# Fitting a minibinder to a patch of helices on an isomerase

A phenylalanine sits on a helix of our target, with two valines and an alanine nearby and charged residues around them. The target is 1-(5-phosphoribosyl)-5-[(5-phosphoribosylamino)methylideneamino] imidazole-4-carboxamide isomerase from Planctomycetota, an enzyme of histidine biosynthesis.

Here is the target: MDILPAIDLIDGKCVRLVQGRYDRQITYKDDPTAQAAAFVAAGARWLHVVDLEGAKAGRPVNTPAVAAIARQFPELNIELGGGIRNEEAIVAMLEAGVTRLILGSSAVKDFEWFSRMAQSYPFRLVLGLDARGAKVATDGWLQQGGLDLFEFAEQAADLPIAAIVYTDISKDGMLAGPNLERTARLVQAVNRPVVAAGGVTTVEDVFNLKSIGAAGAIIGRALYEGSITLEEALVAAG

And here is our starting minibinder, 72 residues long: MKEYVFPVANDLVIIRTNGDEEEARKVLVAVLKARRKVEKDPEKLEDLKELLKEIKKQGIEIESENGKFKNV

Folding the sequences together gives this model.
Amino acid sequence: MDILPAIDLIDGKCVRLVQGRYDRQITYKDDPTAQAAAFVAAGARWLHVVDLEGAKAGRPVNTPAVAAIARQFPELNIELGGGIRNEEAIVAMLEAGVTRLILGSSAVKDFEWFSRMAQSYPFRLVLGLDARGAKVATDGWLQQGGLDLFEFAEQAADLPIAAIVYTDISKDGMLAGPNLERTARLVQAVNRPVVAAGGVTTVEDVFNLKSIGAAGAIIGRALYEGSITLEEALVAAG
Amino acid sequence: MKEYVFPVANDLVIIRTNGDEEEARKVLVAVLKARRKVEKDPEKLEDLKELLKEIKKQGIEIESENGKFKNV
Repeated sequence: MDILPAIDLIDGKCVRLVQGRYDRQITYKDDPTAQAAAFVAAGARWLHVVDLEGAKAGRPVNTPAVAAIARQFPELNIELGGGIRNEEAIVAMLEAGVTRLILGSSAVKDFEWFSRMAQSYPFRLVLGLDARGAKVATDGWLQQGGLDLFEFAEQAADLPIAAIVYTDISKDGMLAGPNLERTARLVQAVNRPVVAAGGVTTVEDVFNLKSIGAAGAIIGRALYEGSITLEEALVAAG
Repeated sequence: MKEYVFPVANDLVIIRTNGDEEEARKVLVAVLKARRKVEKDPEKLEDLKELLKEIKKQGIEIESENGKFKNV
């Protein structure tokens, strides 16, 4: 199982949004490349990056910071989300050295377009699947289109996508453990790698995600606050 | 006895046991957690020593190439 330490970007810095609020930020590191270096030194093979300004703007904003990480660590696999809503953005981020791209709202709102992009860039796209309960959320989680989480995941799994990143919105940033039940159901429902996000806090959470067949776990706040080390997570995931 | 090798940052940790790889993994994770607790609170050193003593009593050997991990 892969461990993906998380970097969220605002103004070229590593941050965390307090309760998803852009007006309430915690800066963890001024230099994202220095943060990536610390994760690589601990043994990371993956990095999960979110361009938070890009997500808000609907276009890539922190490209120079992402490109700097990719240049410094050419063997590091980088997964990037935020503001990737057209083919020009896909090409630009792949050229910047990003391994795979997370598409969330754009994939939900225009599945035909997402299907064409997944076929044009096979195994380079990731479905970002944010949900509250069993319903898919979009647009900063303000829209509930009545779309069933599992039905949509099954439909997307027929495409040549690299993975599905599942985020339980209620668990995100809460240090309260991941949604093991829904993650396990997704793993059983689709023949694509399922990566769990939100609430991964302890080594026990990592063991539990591995035991249900998750392909990866994204760890954010818990790493920065020291409730788990990356070394512990990597050994547990092994 | 079987030998299981785990990369930990820039080190290789070797666990020798009659158990399987998953048991060896759980043992190494327990040691890493105990070491993290000592880094935050040096008074936890006795808890780490007790853990290493119990692991050795179970016939499990731990060492590393950099010498940072051992229970002998």

Every structure and every change in binding we discuss is computed, with nothing measured at the bench.

The binder's first helix lays R25, K26, L28, V29 and L32 across the nonpolar patch formed by the target's F207, V203, V235 and A236. Around it, binder E22, K33 and R36 form salt bridges with target K210, E204 and E232, respectively. Each round mutates the best design so far, which we call the current lead.

## Round 1: A9→G

Given A9→G, predicted binding stays about level. In a binder loop, A9 rests against target A42, whereas glycine only grazes A41, A42 and E231. Binder R36 also gains a hydrogen bond to the backbone of target G226. The methyl group seems dispensable, but the starting design remains the current lead.

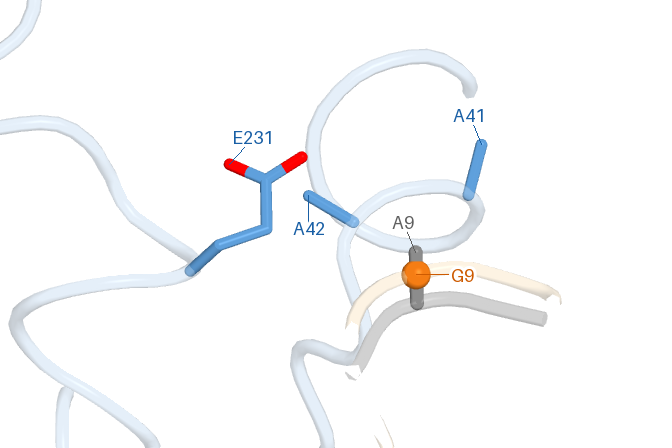
A9→G beside target A41, A42 and E231, with the old side chain gray, the new one orange and target residues blue. The close-ups each come from a single predicted structure, whose polar contacts are dashed; the text goes by what most predictions agree on, which may be fewer bonds.

## Round 2: V29→L

With V29→L present, the binder's hold is predicted to loosen sharply. V29 sits mid-patch against target V203, F207, V235 and A236, and the leucine version cannot be placed reliably on the target. Perhaps this particular binder cannot accommodate the longer side chain. We keep the current lead.

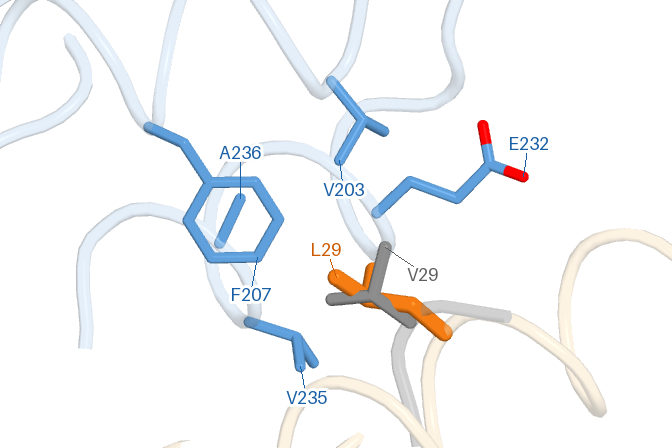
V29→L among target V203, F207, E232, V235 and A236.

## Round 3: N66→K

We make one change, N66→K, and the predicted outcome is a steep decline. N66 lies in a binder loop with no consistent target contact, yet lysine leaves the whole binding arrangement uncertain. The contacts do not explain this, and the mutation is dropped.

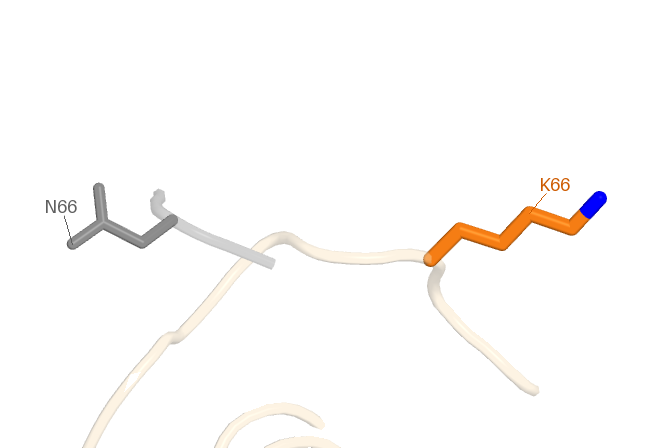
N66→K overlaid on the earlier design's pose, with no target residue near enough to show.

## Round 4: L28→M

Modelled binding, given L28→M, drops a long way. Both side chains lean from the first helix onto target V235. Elsewhere, binder F6 meets V235, and A9 and R36 gain hydrogen bonds, while E22 loses its salt bridge to target K210 and R36 leaves target T229. This mixed exchange offers no clear cause. Leucine stays.

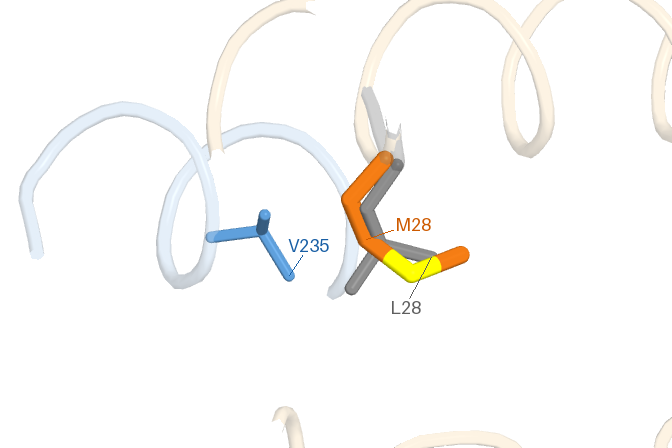
L28→M next to target V235.

## Round 5: V8→Q, N10→K and K26→Q

With V8→Q, N10→K and K26→Q together, the hold is expected to loosen greatly. Beforehand, V8 on the binder's first strand touches target E231, loop residue N10 brushes A41, and helix residue K26 lies against F207. Afterwards, no dependable complex emerges. Lost packing may matter, but we cannot single out a mutation, and none is kept.

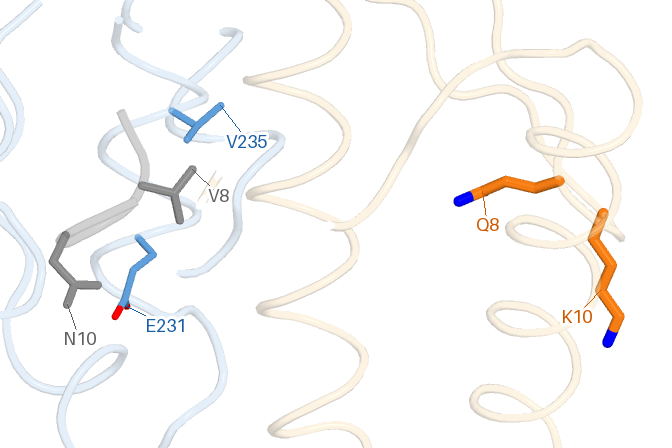
V8→Q and N10→K overlaid on the earlier design's pose, with target E231 and V235.

## Round 6: R25→E

The change is R25→E, and the computed result is a large decline. Binder R25 stretches along target F207, V235, A236 and G238 and hydrogen-bonds to the backbone of V235. It also sits near the target's positive K210, so a negative charge could look attractive. But the glutamate variant finds no convincing position, plausibly because this shorter side chain cannot donate that bond. Arginine stays.

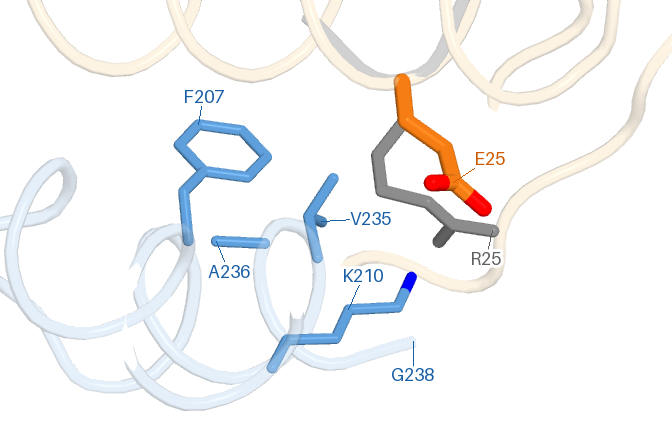
R25→E overlaid on the earlier design's pose, near target F207, K210, V235, A236 and G238.

## Round 7: A9→G, V29→L and L52→M

Given A9→G, V29→L and L52→M, predicted binding rises, and all three enter the current lead. L29 keeps valine's partners and also reaches target E232. G9 only skims the target, and position 52, on the binder's second helix, makes no lasting contact before or after.

Binder R36 gains a hydrogen bond to the backbone of target S227 and contact with I228, while K40 settles against G226. In exchange, E22 loses its salt bridge, and R25 leaves target A236 and G238.

Remember that V29→L alone fares badly in round 2. Its effect apparently depends on its companions, though this round cannot divide the credit.

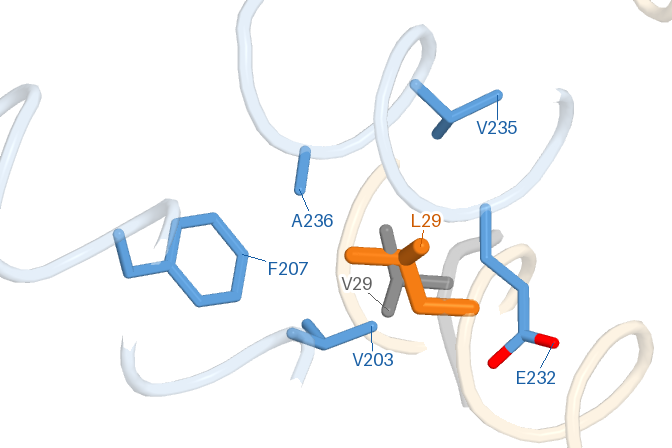
V29→L with target V203, F207, E232, V235 and A236.

## Round 8: R25→L

Once R25→L is present, the modelled hold loosens drastically. In the current lead, R25 covers target F207 and V235 and hydrogen-bonds to the backbone at V235 and G238. With leucine, the binder's placement becomes unreliable. A greasy side chain is seemingly no substitute for arginine's reach and hydrogen bonding, so we retain R25.

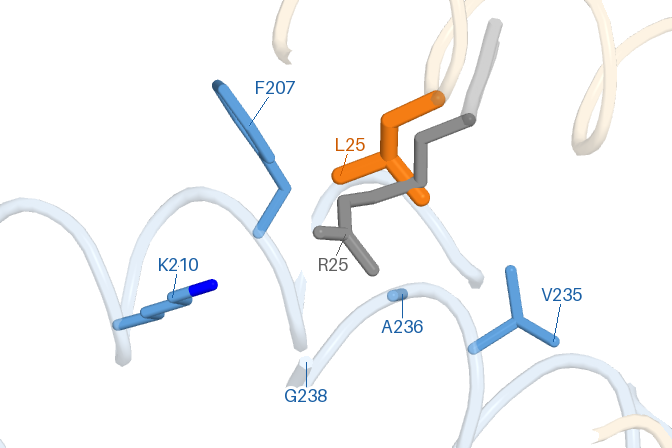
R25→L beside target F207, K210, V235, A236 and G238.

## Round 9: K40→Q

Now the change is K40→Q, and the predicted outcome is an improvement, which we carry forward. From the first helix, both residues hydrogen-bond to the backbone of target G226, though glutamine gives up lysine's packing there. Binder R36 gains its own bond to G226.

A shorter, neutral donor may let both side chains share this target loop more comfortably. However, that R36 bond also appears in rounds 1 and 4 without benefit, so it is unlikely to be the whole explanation.

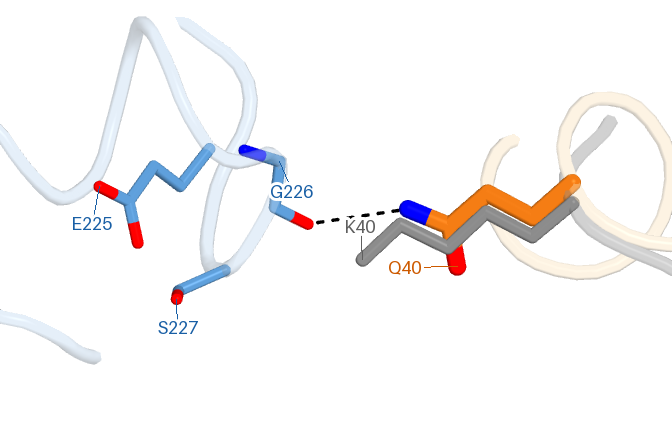
K40→Q alongside target E225, G226 and S227.

## Round 10: V5→K, N10→A and S64→A

Computed binding, given V5→K, N10→A and S64→A, stays roughly level. Binder strand positions 5 and 64 have no regular target partner in either form, and loop position 10 still just brushes target A41. That fits a peripheral role for all three. The current lead is unchanged.

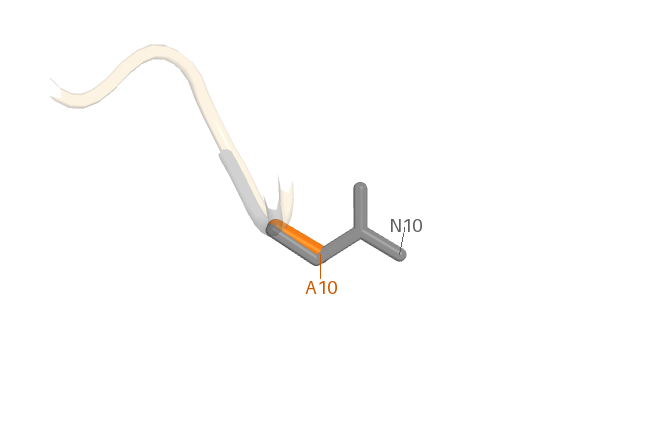
N10→A, with no target residue close enough to be drawn.

## Round 11: L29→R

With L29→R in place, the hold is predicted to slacken severely. Binder L29 nestles among target V203, F207, E232, V235 and A236, while arginine yields no trustworthy complex. The likely cost is pushing a long, charged side chain into a mostly nonpolar spot. We discard it.

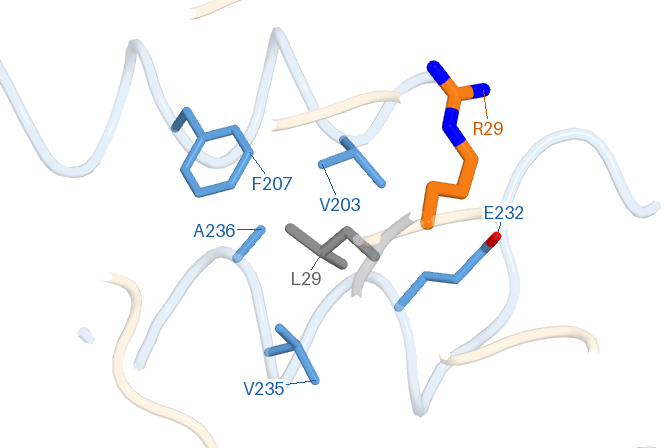
L29→R amid target V203, F207, E232, V235 and A236.

## Round 12: L29→V

The change L29→V restores the starting residue, and the predicted outcome is a decline. Valine keeps the four nonpolar partners but loses target E232. Binder E22 regains its salt bridge with K210, and R25 again touches A236 and G238, evidently without compensating. This isolates position 29: in the present background, the predictions prefer leucine, and we keep it.

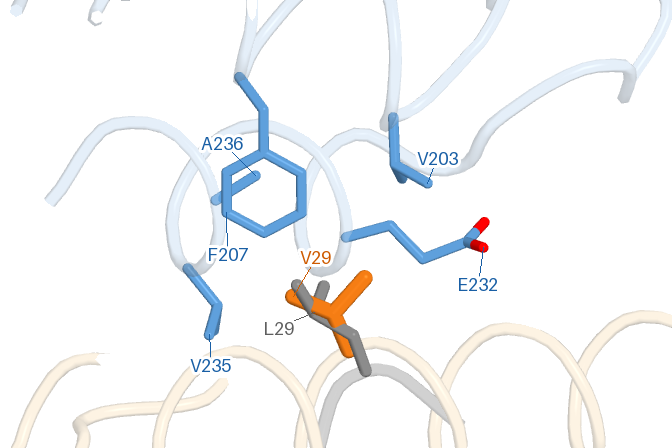
L29→V facing target V203, F207, E232, V235 and A236.

## Round 13: E23→D

Given E23→D, expected binding is about the same. Although position 23 belongs to the binder's first helix, neither acid engages the target consistently, which probably explains why shortening it matters little. The current lead keeps E23.

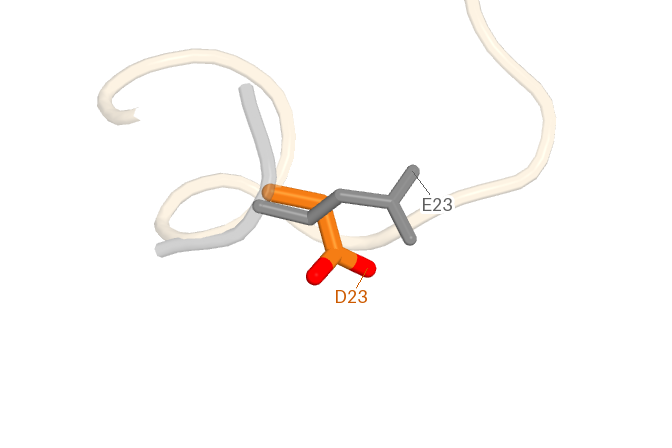
E23→D, with no target residue within drawing range.

## Round 14: N10→Q, R25→Q and L32→A

When N10→Q, R25→Q and L32→A are present, the modelled hold becomes far looser. Binder N10 has only a glancing contact to lose, but R25 lies on target F207 and V235, and L32 on E232 and V235. The variant has no well-defined placement. Shortening two interface side chains is a plausible cause, though their effects cannot be separated. Nothing is carried forward.

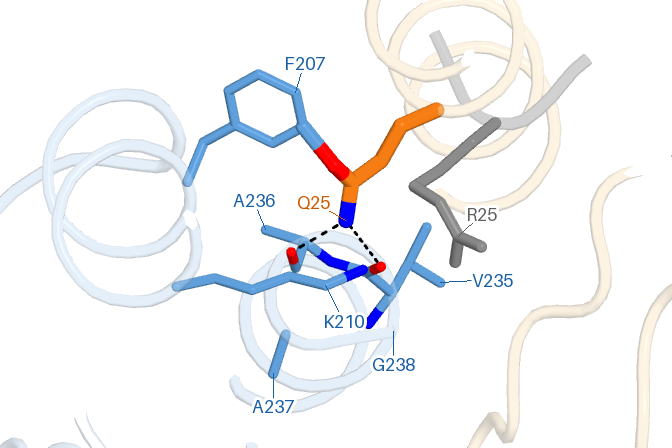
R25→Q near target F207, K210 and V235 through G238.

## Round 15: R25→K, L28→M and L32→E

We make three changes, R25→K, L28→M and L32→E, and the predicted outcome is a major decline. All three original binder residues touch target V235, and the variant settles into no credible arrangement. Glutamate brings charge to that nonpolar contact, lysine lacks arginine's broad bonding group, and methionine fares badly alone in round 4. Any could contribute, and the current lead stands.

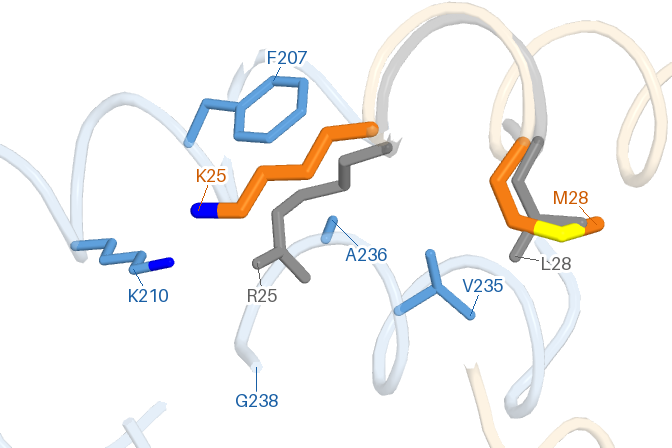
R25→K and L28→M overlaid on the earlier design's pose, with target F207, K210, V235, A236 and G238.

## The design with A9→G, V29→L, K40→Q and L52→M

The best design overall comes from round 9. It is predicted to bind far better than the start, and its interface is modelled with confidence.

Here is its sequence: MKEYVFPVGNDLVIIRTNGDEEEARKVLLAVLKARRKVEQDPEKLEDLKELMKEIKKQGIEIESENGKFKNV

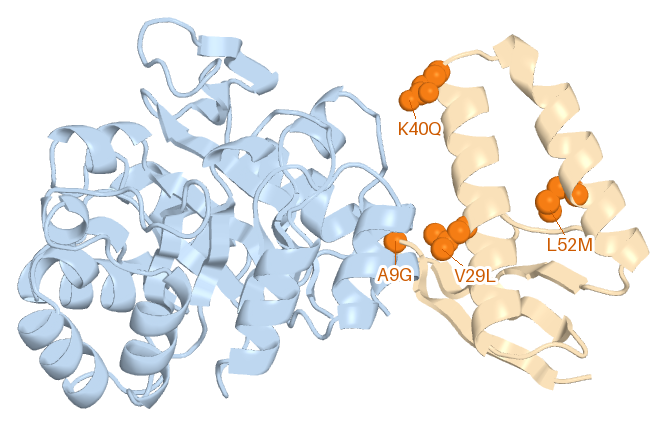
The whole final complex, with the target pale blue, the binder pale orange and side chains that differ from the start as orange spheres.

So what does this target want? The predictions favor a helix presenting leucines at 28, 29 and 32 around target V235, with L29 also reaching V203 and F207. That preference at 29 is conditional, appearing only in designs that also carry G9 and M52.

On either side, they favor hydrogen-bond donors facing the target's backbone: arginine at 25 for V235, and glutamine over lysine at 40 for G226. Binder R36 bonds to G226 and S227 and pairs with E232, though it is never varied, and V8 adds contact with E231.

Binder positions 5, 9, 10, 23 and 64 appear to tolerate some substitution. The predictions argue against replacing R25, putting methionine at 28 or arginine at 29, and, less certainly, shrinking or charging L32. They also disfavor N66→K, a reminder that a position away from the interface is not automatically safe to change.